Tuning an antibody against a DUF2190 protein

The target, a DUF2190 domain-containing protein or one domain of it: MFTIASRAIGAVEPFCYLPGGEGLVPGAAAALTGGKLTAATATTRPTHILIGPARPDGLYPAMPVLPTTVFETKANATVADTLVGSAVTLNEAGDGVTATTASGVFRILATDGQDGGGTVRGCFI

The starting antibody Fv: VH: EVQLVESGGGLVQPGGSLRLSCAASGFTFDDYYMHWVRQAPGKGLEWVAYILPFVGDTSYADSVKGRFTISADTSKNTAYLQMNSLRAEDTAVYYCARSPLSTQGTGEYWGQGTLVTVSS VL: DIQMTQSPSSLSASVGDRVTITCRASQSIYKKLAWYQQKPGKAPKLLIYSASKLQSGVPSRFSGSRSGTDFTLTISSLQPEDFATYYCQQNRFNTFTFGQGTKVEIK

In silico complex, binder last:
Amino acid sequence: MFTIASRAIGAVEPFCYLPGGEGLVPGAAAALTGGKLTAATATTRPTHILIGPARPDGLYPAMPVLPTTVFETKANATVADTLVGSAVTLNEAGDGVTATTASGVFRILATDGQDGGGTVRGCFI
Amino acid sequence: EVQLVESGGGLVQPGGSLRLSCAASGFTFDDYYMHWVRQAPGKGLEWVAYILPFVGDTSYADSVKGRFTISADTSKNTAYLQMNSLRAEDTAVYYCARSPLSTQGTGEYWGQGTLVTVSS
Amino acid sequence: DIQMTQSPSSLSASVGDRVTITCRASQSIYKKLAWYQQKPGKAPKLLIYSASKLQSGVPSRFSGSRSGTDFTLTISSLQPEDFATYYCQQNRFNTFTFGQGTKVEIK
């Protein structure tokens, strides 16, 4: 689950309501493609983070990803201190990260270094 | 060679304001954590704040939150600490320190410090 | 908030002694612990990072270890230049709390 850790802007983060496919999960990364949100894959550079389930009208509340927004999320593997500064891929669900750097989309800025996976902070791109 | 030079310390009355500067040379600090750490006379070290200039990520110790603001001007390789509503307990030597991304929070390079005295 | 309890607050030792300083974290910080040396009138100097990794240029007589939330700095054979105050610092994420320090004095 991607949550805001910090932002350059002190105002409340604006939300957009956007159409999306089925199975979009709150806290997961998504890309707006052709006017519709789709779930991010491991190497998708997301445009939005889902912040809730669809409304009855089928629109999802989604937060735009800014390059200065620092997110907190979970990793499914050890993110060692040596990976800080490198970009890692998203996990299969798009709601966390891996320790894989090939075609990474989430730059690690901090890690708790927990063996087997823990909490990381970073920014997209 | 890496150098950090603090300036802006001095004597100020309680409730006053002061701005500290940390001029960096020998590196560009876009991808480094910049910290302020203070030490009251005869006391231990107290972390005050950090900034990661690349994204503008900041954090503050509870003792200064709401009164102090850390900022950076990357075009000048300089970090700042704006200190408002100063109290006697803010009297300290203020150090600036650099941390690499990989060991955030660890002060690998330090300045020599600048003294702030808050006294009526 | 993470508190760091450092002990002892001071100790006296002779050149050649093995010196042990401890820090306990109030909650898990994993290996996010650094040790610093500070001499009077000087800025702190980083000795150990990530609980046990030696900073470049630091003598090998310094070592760090971790057991759960307990962290130890060891000086295997104290030298005259090692009389100083030592601080631990937790650096898990976005707040970076120091221990209160241990003054190592000549006996």
């Amino acid at each position: 689950m991607f949550t805001i850790a910090s932002r350059a802007i002190g105002a409340v983060e604006p939300f957009c309501y956007l159409p999306g496919g089925e199975g979009l999960v709150p806290g997961a990364a998504a890309a707006l493609t052709g006017g519709k949100l789709t779930a991010a894959t491991a190497t998708t550079r997301p445009t939005h983070i889902l912040i809730g389930p669809a409304r009855p009208d089928g629109l999802y509340p989604a937060m735009p990803v800014l390059p200065t927004t620092v997110f907190e999320t979970k990793a499914n593997a050890t993110v060692a201190d040596t990976l800080v500064g490198s970009a890692v891929t998203l996990n299969e669900a798009g709601d966390g990260v891996t320790a894989t750097t090939a075609s990474g989309v989430f730059r690690i800025l901090a890690t708790d270094g927990q063996d087997g996976g823990g909490t990381v902070r970073g920014c997209f791109i | 060679e890496v150098q950090l030079v603090e300036s802006g310390g001095g004597l100020v009355q309680p409730g006053g304001s002061l701005r500290l500067s940390c001029a960096a040379s020998g590196f560009t600090f876009d991808d480094y954590y910049m910290h302020w750490v203070r030490q009251a006379p005869g006391k231990g070290l107290e972390w005050v704040a950090y900034i990661l200039p690349f994204v503008g990520d900041t954090s503050y110790a509870d003792s200064v939150k709401g009164r102090f603001t850390i900022s950076a001007d990357t075009s000048k390789n300089t970090a700042y600490l704006q200190m408002n509503s100063l109290r006697a307990e803010d009297t300290a030597v203020y150090y600036c320190a650099r941390s690499p991304l990989s060991t955030q929070g660890t002060g690998e390079y330090w300045g020599q410090g600048t003294l702030v005295t808050v006294s009526s | 908030d993470i508190q760091m309890t450092q002990s002892p607050s001071s100790l006296s030792a002779s050149v050649g002694d093995r010196v042990t300083i401890t820090c306990r974290a109030s909650q898990s910080i994993y290996k996010k612990l650094a040790w610093y040396q500070q001499k009077p009138g000087k800025a702190p100097k980083l000795l150990i990072y990530s609980a046990s990794k030696l900073q470049s240029g630091v003598p090998s007589r310094f070592s760090g270890s971790r057991s759960g939330t307990d962290f130890t700095l060891t000086i295997s054979s104290l030298q005259p230049e090692d009389f100083a105050t030592y601080y631990c610092q937790q650096n898990r994420f976005n707040t970076f709390t120091f221990g209160q320090g241990t003054k190592v004095e000549i006996k």

The site centres on the target's strand residues R107, L109, A110 and T111 and the loop from D112 to Q114, together with S6, V70, D81, V84, T119 and R121. Antibody residues are marked heavy or light and numbered sequentially along each chain; unmarked residues are the target's. All structures and binding outcomes here are computed, and none has been checked by experiment. Each mutant is built on, and compared with, the best design so far: the incumbent.

1. Q: What does light N94->S, in CDR-L3, do? A: Predicted binding is essentially unchanged, and the starting design stays. Asparagine rests against R121, while the shorter serine only grazes it. Light R92 picks up contact with D112.

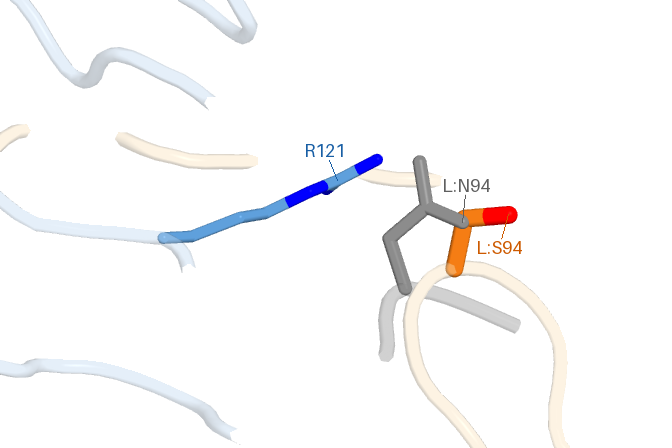
Light N94->S beside R121, with the old side chain gray, the new one orange and target residues blue. In every panel, a dashed line is a polar contact in that particular model; the text follows the consensus of the predictions, so the two can differ.

2. Q: What about its neighbour, light F93->L? A: The modelled interface improves, making this the incumbent. Leucine keeps the ring's contacts with A110, T111, D112, T119 and R121, reaches V120, and forms a backbone hydrogen bond to R121. Heavy Q104 also bonds to the T111 backbone, though light N94 slips off R121. A smaller, flexible hydrophobe may settle more closely here.

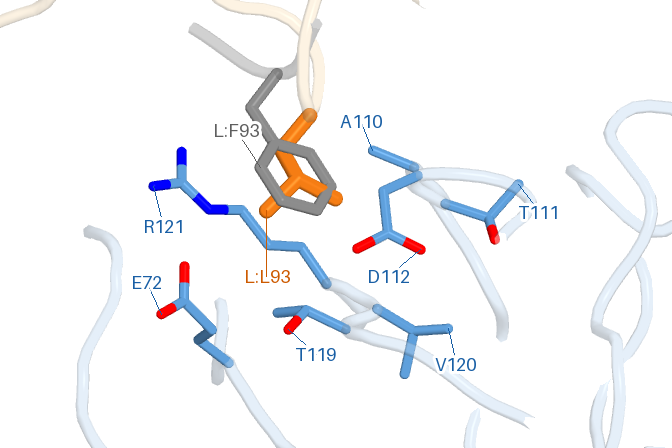
Light F93->L among A110, T111, D112, T119, V120 and R121.

3. Q: How does light K32->N, in CDR-L1, fare? A: It is predicted to destabilize the complex severely and is dropped. Lysine forms a salt bridge with D81 and lies against D112. With short, neutral asparagine, no reliable binding pose emerges, suggesting that this acidic patch needs lysine's charge, reach or both.

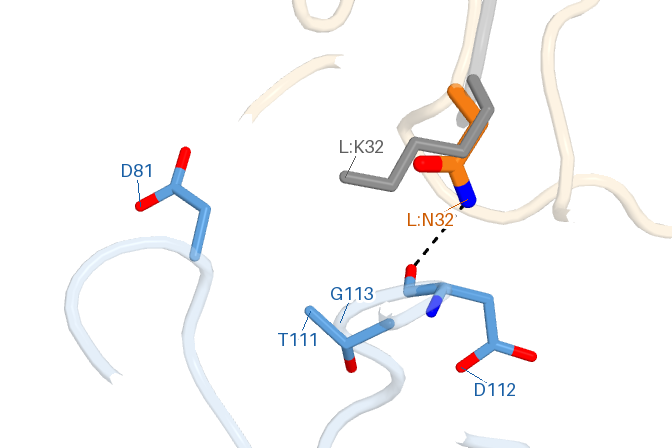
Light K32->N near D81, T111 and D112.

4. Q: And heavy L52->I/V55->F/S102->D? A: The modelled interface deteriorates, so the incumbent stands. In CDR-H2, heavy 52 has no steady contact either way, while heavy F55 extends beyond L109 to R107 and C123. In CDR-H3, heavy D102 brings an acid near D81, and light L93 loses its hold on D112 and V120 and its backbone bond. Charge repulsion could contribute, but no change is isolated.

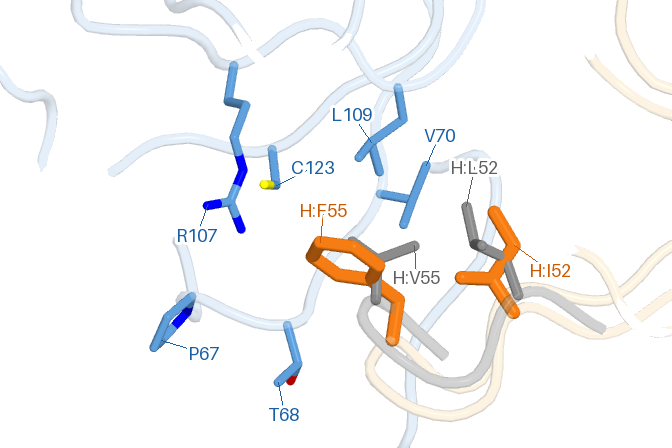
Heavy V55->F/L52->I near V70, R107, L109 and C123, with the old binder laid onto the new pose.

5. Q: What happens with light L93->S? A: Predicted binding falls sharply, and leucine stays. Leucine spans A110 to D112 and T119 to R121, whereas the serine mutant has no trustworthy pose. A small polar side chain probably leaves too much of that surface uncovered.

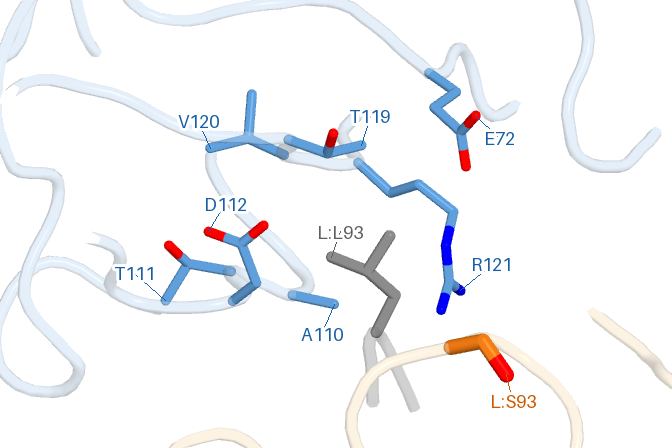
Light L93->S among A110, T111, T119 and R121.

6. Q: How about heavy L52->Q with light L93->I? A: The pair is predicted to destabilize the complex and is discarded. Heavy 52 still lacks a steady partner. Isoleucine keeps T119, V120 and R121 but loses A110, T111, D112 and the backbone bond. Branching close to the backbone may fit poorly, though the heavy change could also matter.

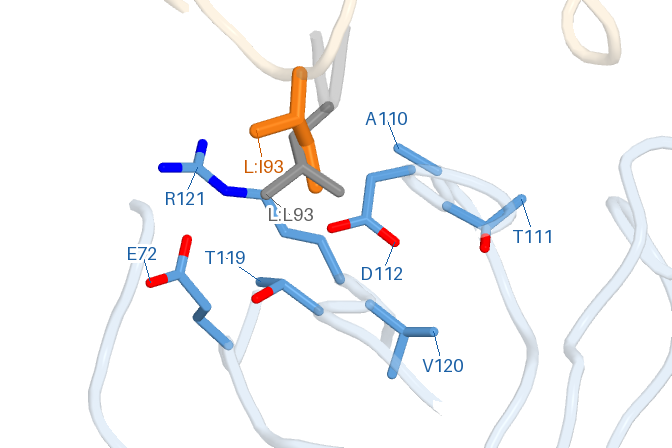
Light L93->I among A110, T111, D112, T119, V120 and R121.

7. Q: What comes of heavy V55->E? A: The prediction is a draw, and valine stays. Glutamate keeps the L109 contact and adds a salt bridge to R107, while heavy D57 pairs with R121. Light L93 loses V120 and its backbone bond, so gains and losses may cancel.

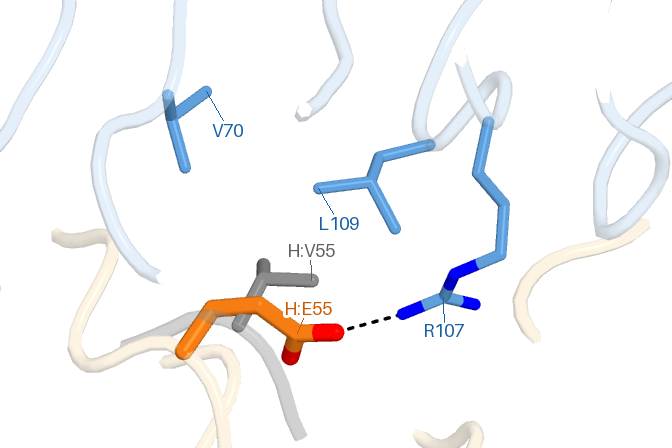
Heavy V55->E near V70, R107 and L109, with the old binder laid onto the new pose.

8. Q: And heavy L52->T/V55->I with light L93->I? A: The modelled interface deteriorates, leaving the incumbent in place. Heavy T52 makes no steady contact, and heavy I55 meets L109 as valine does. Light I93 holds A110 and T111 this time but again lacks D112 and the backbone bond. Shared with mutant 6, it is a plausible culprit, though both also replace heavy L52.

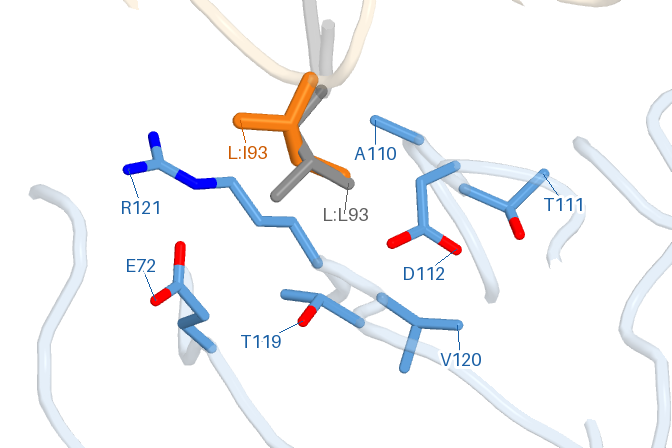
Light L93->I beside A110, T111, D112, T119 and R121.

9. Q: What does light R92->K/N94->S do in CDR-L3? A: It is predicted to stabilize the complex and becomes the incumbent. Lysine trades arginine's salt bridge with D112 for simple contact. Serine hydrogen-bonds to R121, where asparagine only brushed L109 and A110. Heavy Y50 also bonds to R121, while light L93 gives up its own bond. Better engagement of R121 may help, but serine alone was neutral in the starting design, so credit belongs to the pair.

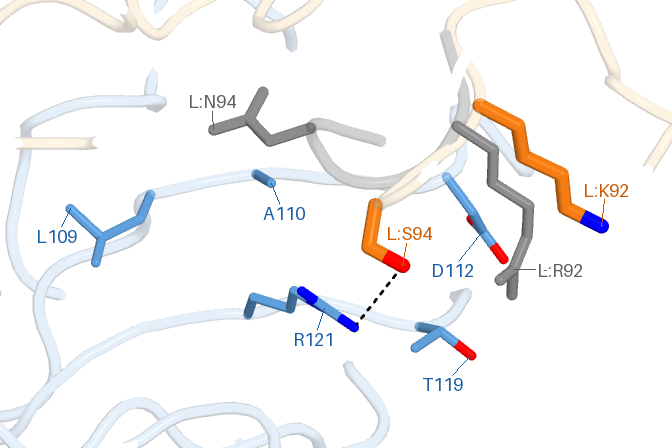
Light R92->K/N94->S near L109, A110, D112 and R121.

10. Q: How does heavy D57->F/S102->T/Q104->E fare? A: Predicted binding weakens, and the changes are dropped. In CDR-H2, phenylalanine covers A5, S6, V70 and R121 but sacrifices aspartate's hydrogen bond to S6. In CDR-H3, heavy T102 only skims D81 and V84, and heavy E104 keeps the A110 contact. The lost bond, or extra negative charge facing an acidic region, could be responsible.

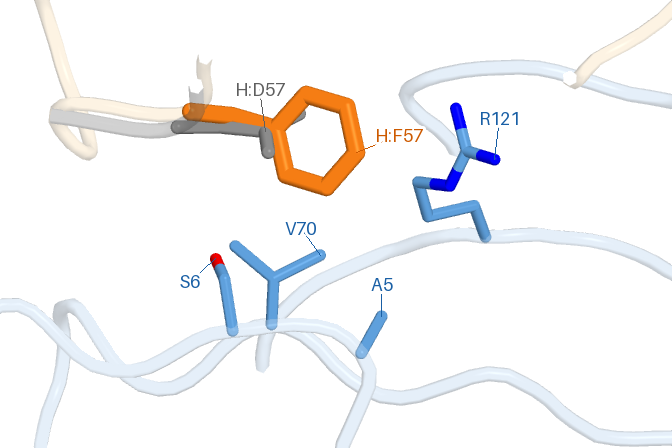
Heavy D57->F beside A5, S6, V70 and R121.

11. Q: What about heavy V55->T with light Y30->Q? A: The modelled interface deteriorates badly, and the incumbent holds. Threonine keeps V70 but loses T68. In CDR-L1, glutamine preserves tyrosine's hydrogen bond to Q114 but loses D112. Heavy S102 and light S50 let go of D81, and heavy Q104 of A110. The loosening is widespread and cannot be pinned on either change.

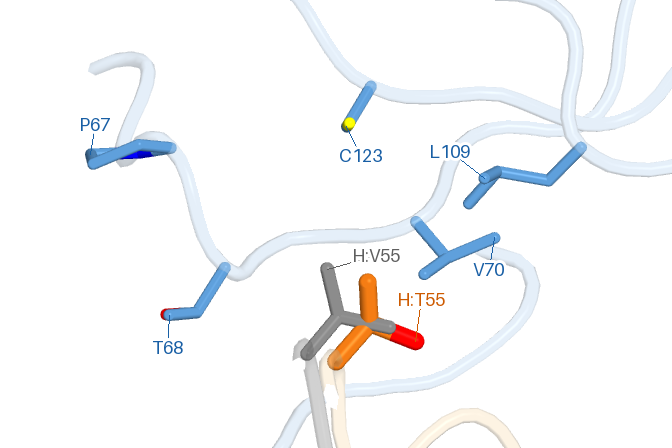
Heavy V55->T near T68, V70 and L109.

12. Q: And light Y30->T by itself? A: Predicted stability holds level, so tyrosine stays. Threonine still touches Q114, loses G113, and hydrogen-bonds to the D112 backbone instead of Q114. Light S50 loses its bond to D81, while heavy D57 pairs with R121. The ring appears dispensable here.

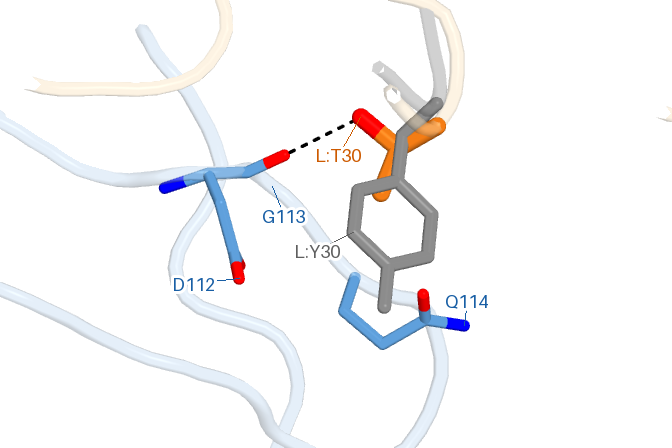
Light Y30->T beside D112, G113 and Q114.

13. Q: What follows from heavy V55->L with light L93->H? A: The pair is predicted to destabilize the complex strongly and is set aside. Valine's contacts with T68 and V70 and leucine's around A110 and T119 give way to no dependable pose. Polar histidine may suit light 93 poorly, as serine does, but the heavy change cannot be excluded.

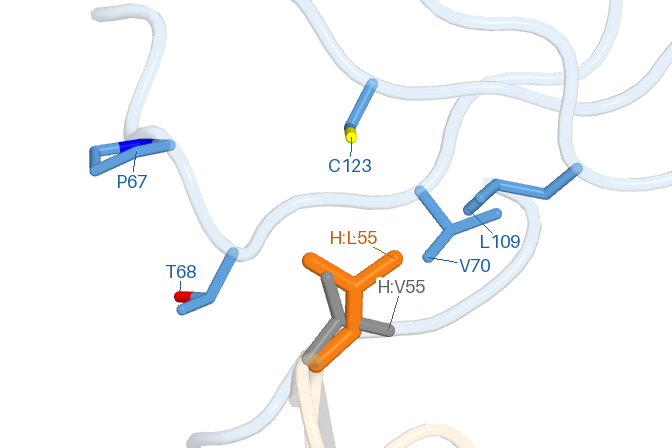
Heavy V55->L near T68, V70 and L109, with the mutant laid onto the earlier design's pose.

14. Q: How about heavy Y33->W/F54->S with light Y30->T? A: The modelled interface improves, and this becomes the incumbent. In CDR-H1, tryptophan lies against L109, replacing tyrosine's hydrogen bond to that residue's backbone. In CDR-H2, serine gives up phenylalanine's contacts with R107, L109 and C123. Light T30 behaves as before, and heavy L101 reaches V84. Since light T30 alone was neutral, the heavy changes probably contribute, perhaps by letting the broad indole cover L109.

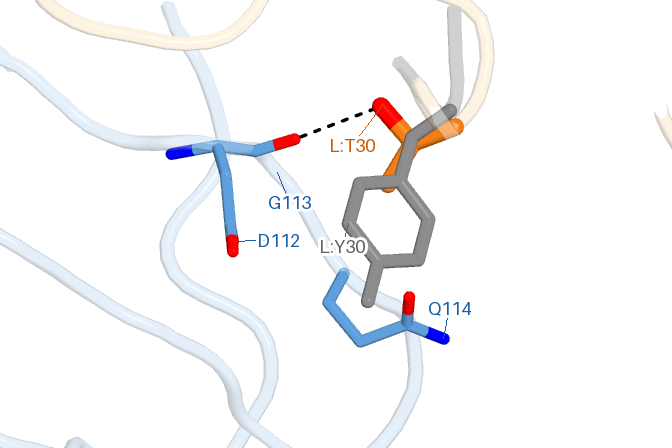
Light Y30->T against D112, G113 and Q114.

15. Q: What does heavy W33->F/V55->S do? A: Predicted binding drops steeply, and the incumbent remains. Phenylalanine scarcely reaches L109, although serine now touches it more than valine did. New polar contacts from heavy Y50, D57 and T58 to R121 do not compensate. Phenylalanine has neither tryptophan's breadth nor tyrosine's hydroxyl, which may matter, but its effect is not isolated.

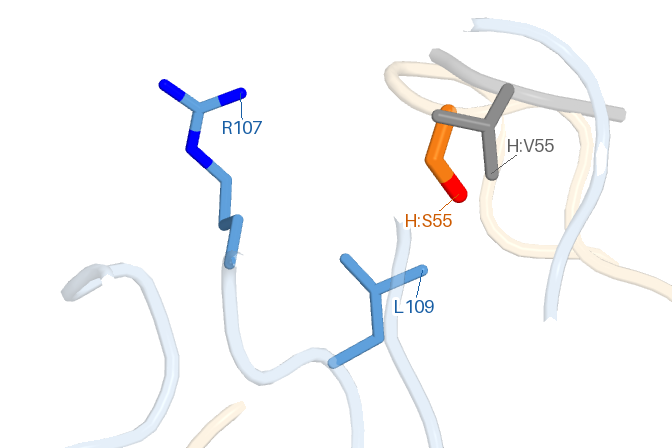
Heavy V55->S near R107 and L109.

16. Q: And heavy S102->R/T103->E/E108->D, in CDR-H3? A: Modelled stability is about the same, so nothing is carried forward. Where serine grazes D81 and V84, arginine lies along both and bonds to the T82 backbone. However, heavy E103 puts a like charge beside D81, and heavy L101 loses V84, possibly offsetting that gain. Heavy 108 has no steady contact either way.

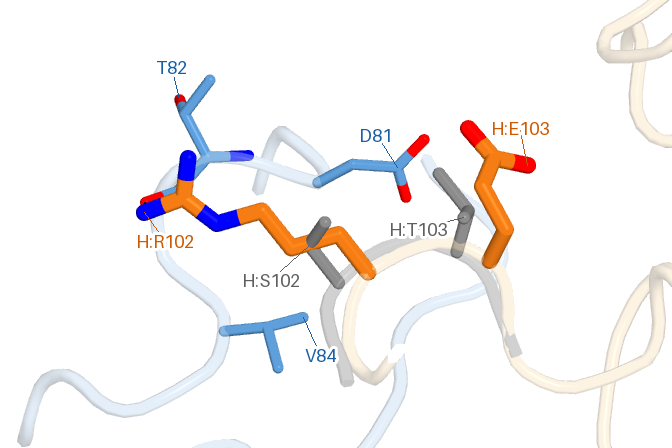
Heavy S102->R/T103->E beside D81, T82 and V84.

The best design is mutant 14, carrying heavy Y33->W/F54->S and light Y30->T/R92->K/F93->L/N94->S. Its interface is confidently modelled, and it is predicted to bind far better than the start.

Its sequence: VH: EVQLVESGGGLVQPGGSLRLSCAASGFTFDDYWMHWVRQAPGKGLEWVAYILPSVGDTSYADSVKGRFTISADTSKNTAYLQMNSLRAEDTAVYYCARSPLSTQGTGEYWGQGTLVTVSS VL: DIQMTQSPSSLSASVGDRVTITCRASQSITKKLAWYQQKPGKAPKLLIYSASKLQSGVPSRFSGSRSGTDFTLTISSLQPEDFATYYCQQNKLSTFTFGQGTKVEIK

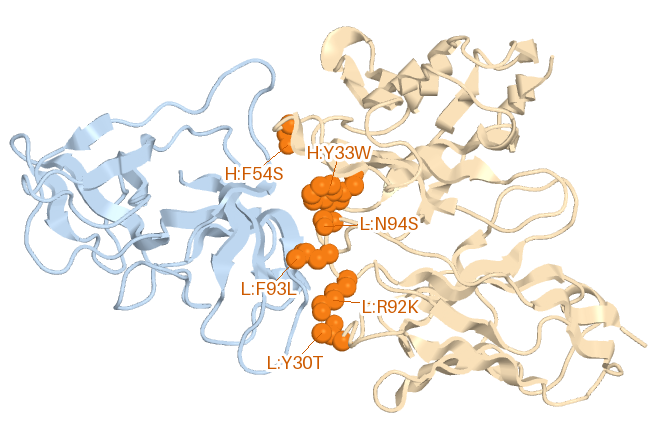
The final complex, with the target pale blue, the binder pale orange and side chains that differ from the start as orange spheres.

So what does this target want? The predictions most clearly favor lysine at light 32, pairing with D81 beside D112, and leucine at light 93, covering A110, T111 and T119. Around them, they favor small hydroxyl side chains, light T30 for the D112 backbone and light S94 for R121, with light K92 against D112. On the heavy chain, the favored combination has W33 and L52 over L109, L101 against V84, D57 bonding to S6, and a small serine at 54, though none is tested alone.

The predictions argue against asparagine at light 32 and serine at light 93. Evidence from combined changes also cautions against isoleucine or histidine at light 93, phenylalanine at heavy 33 or 57, and acids near D81. Extra salt bridges are no guarantee: heavy D57 pairs with R121 in several mutants, and none is predicted to beat its incumbent.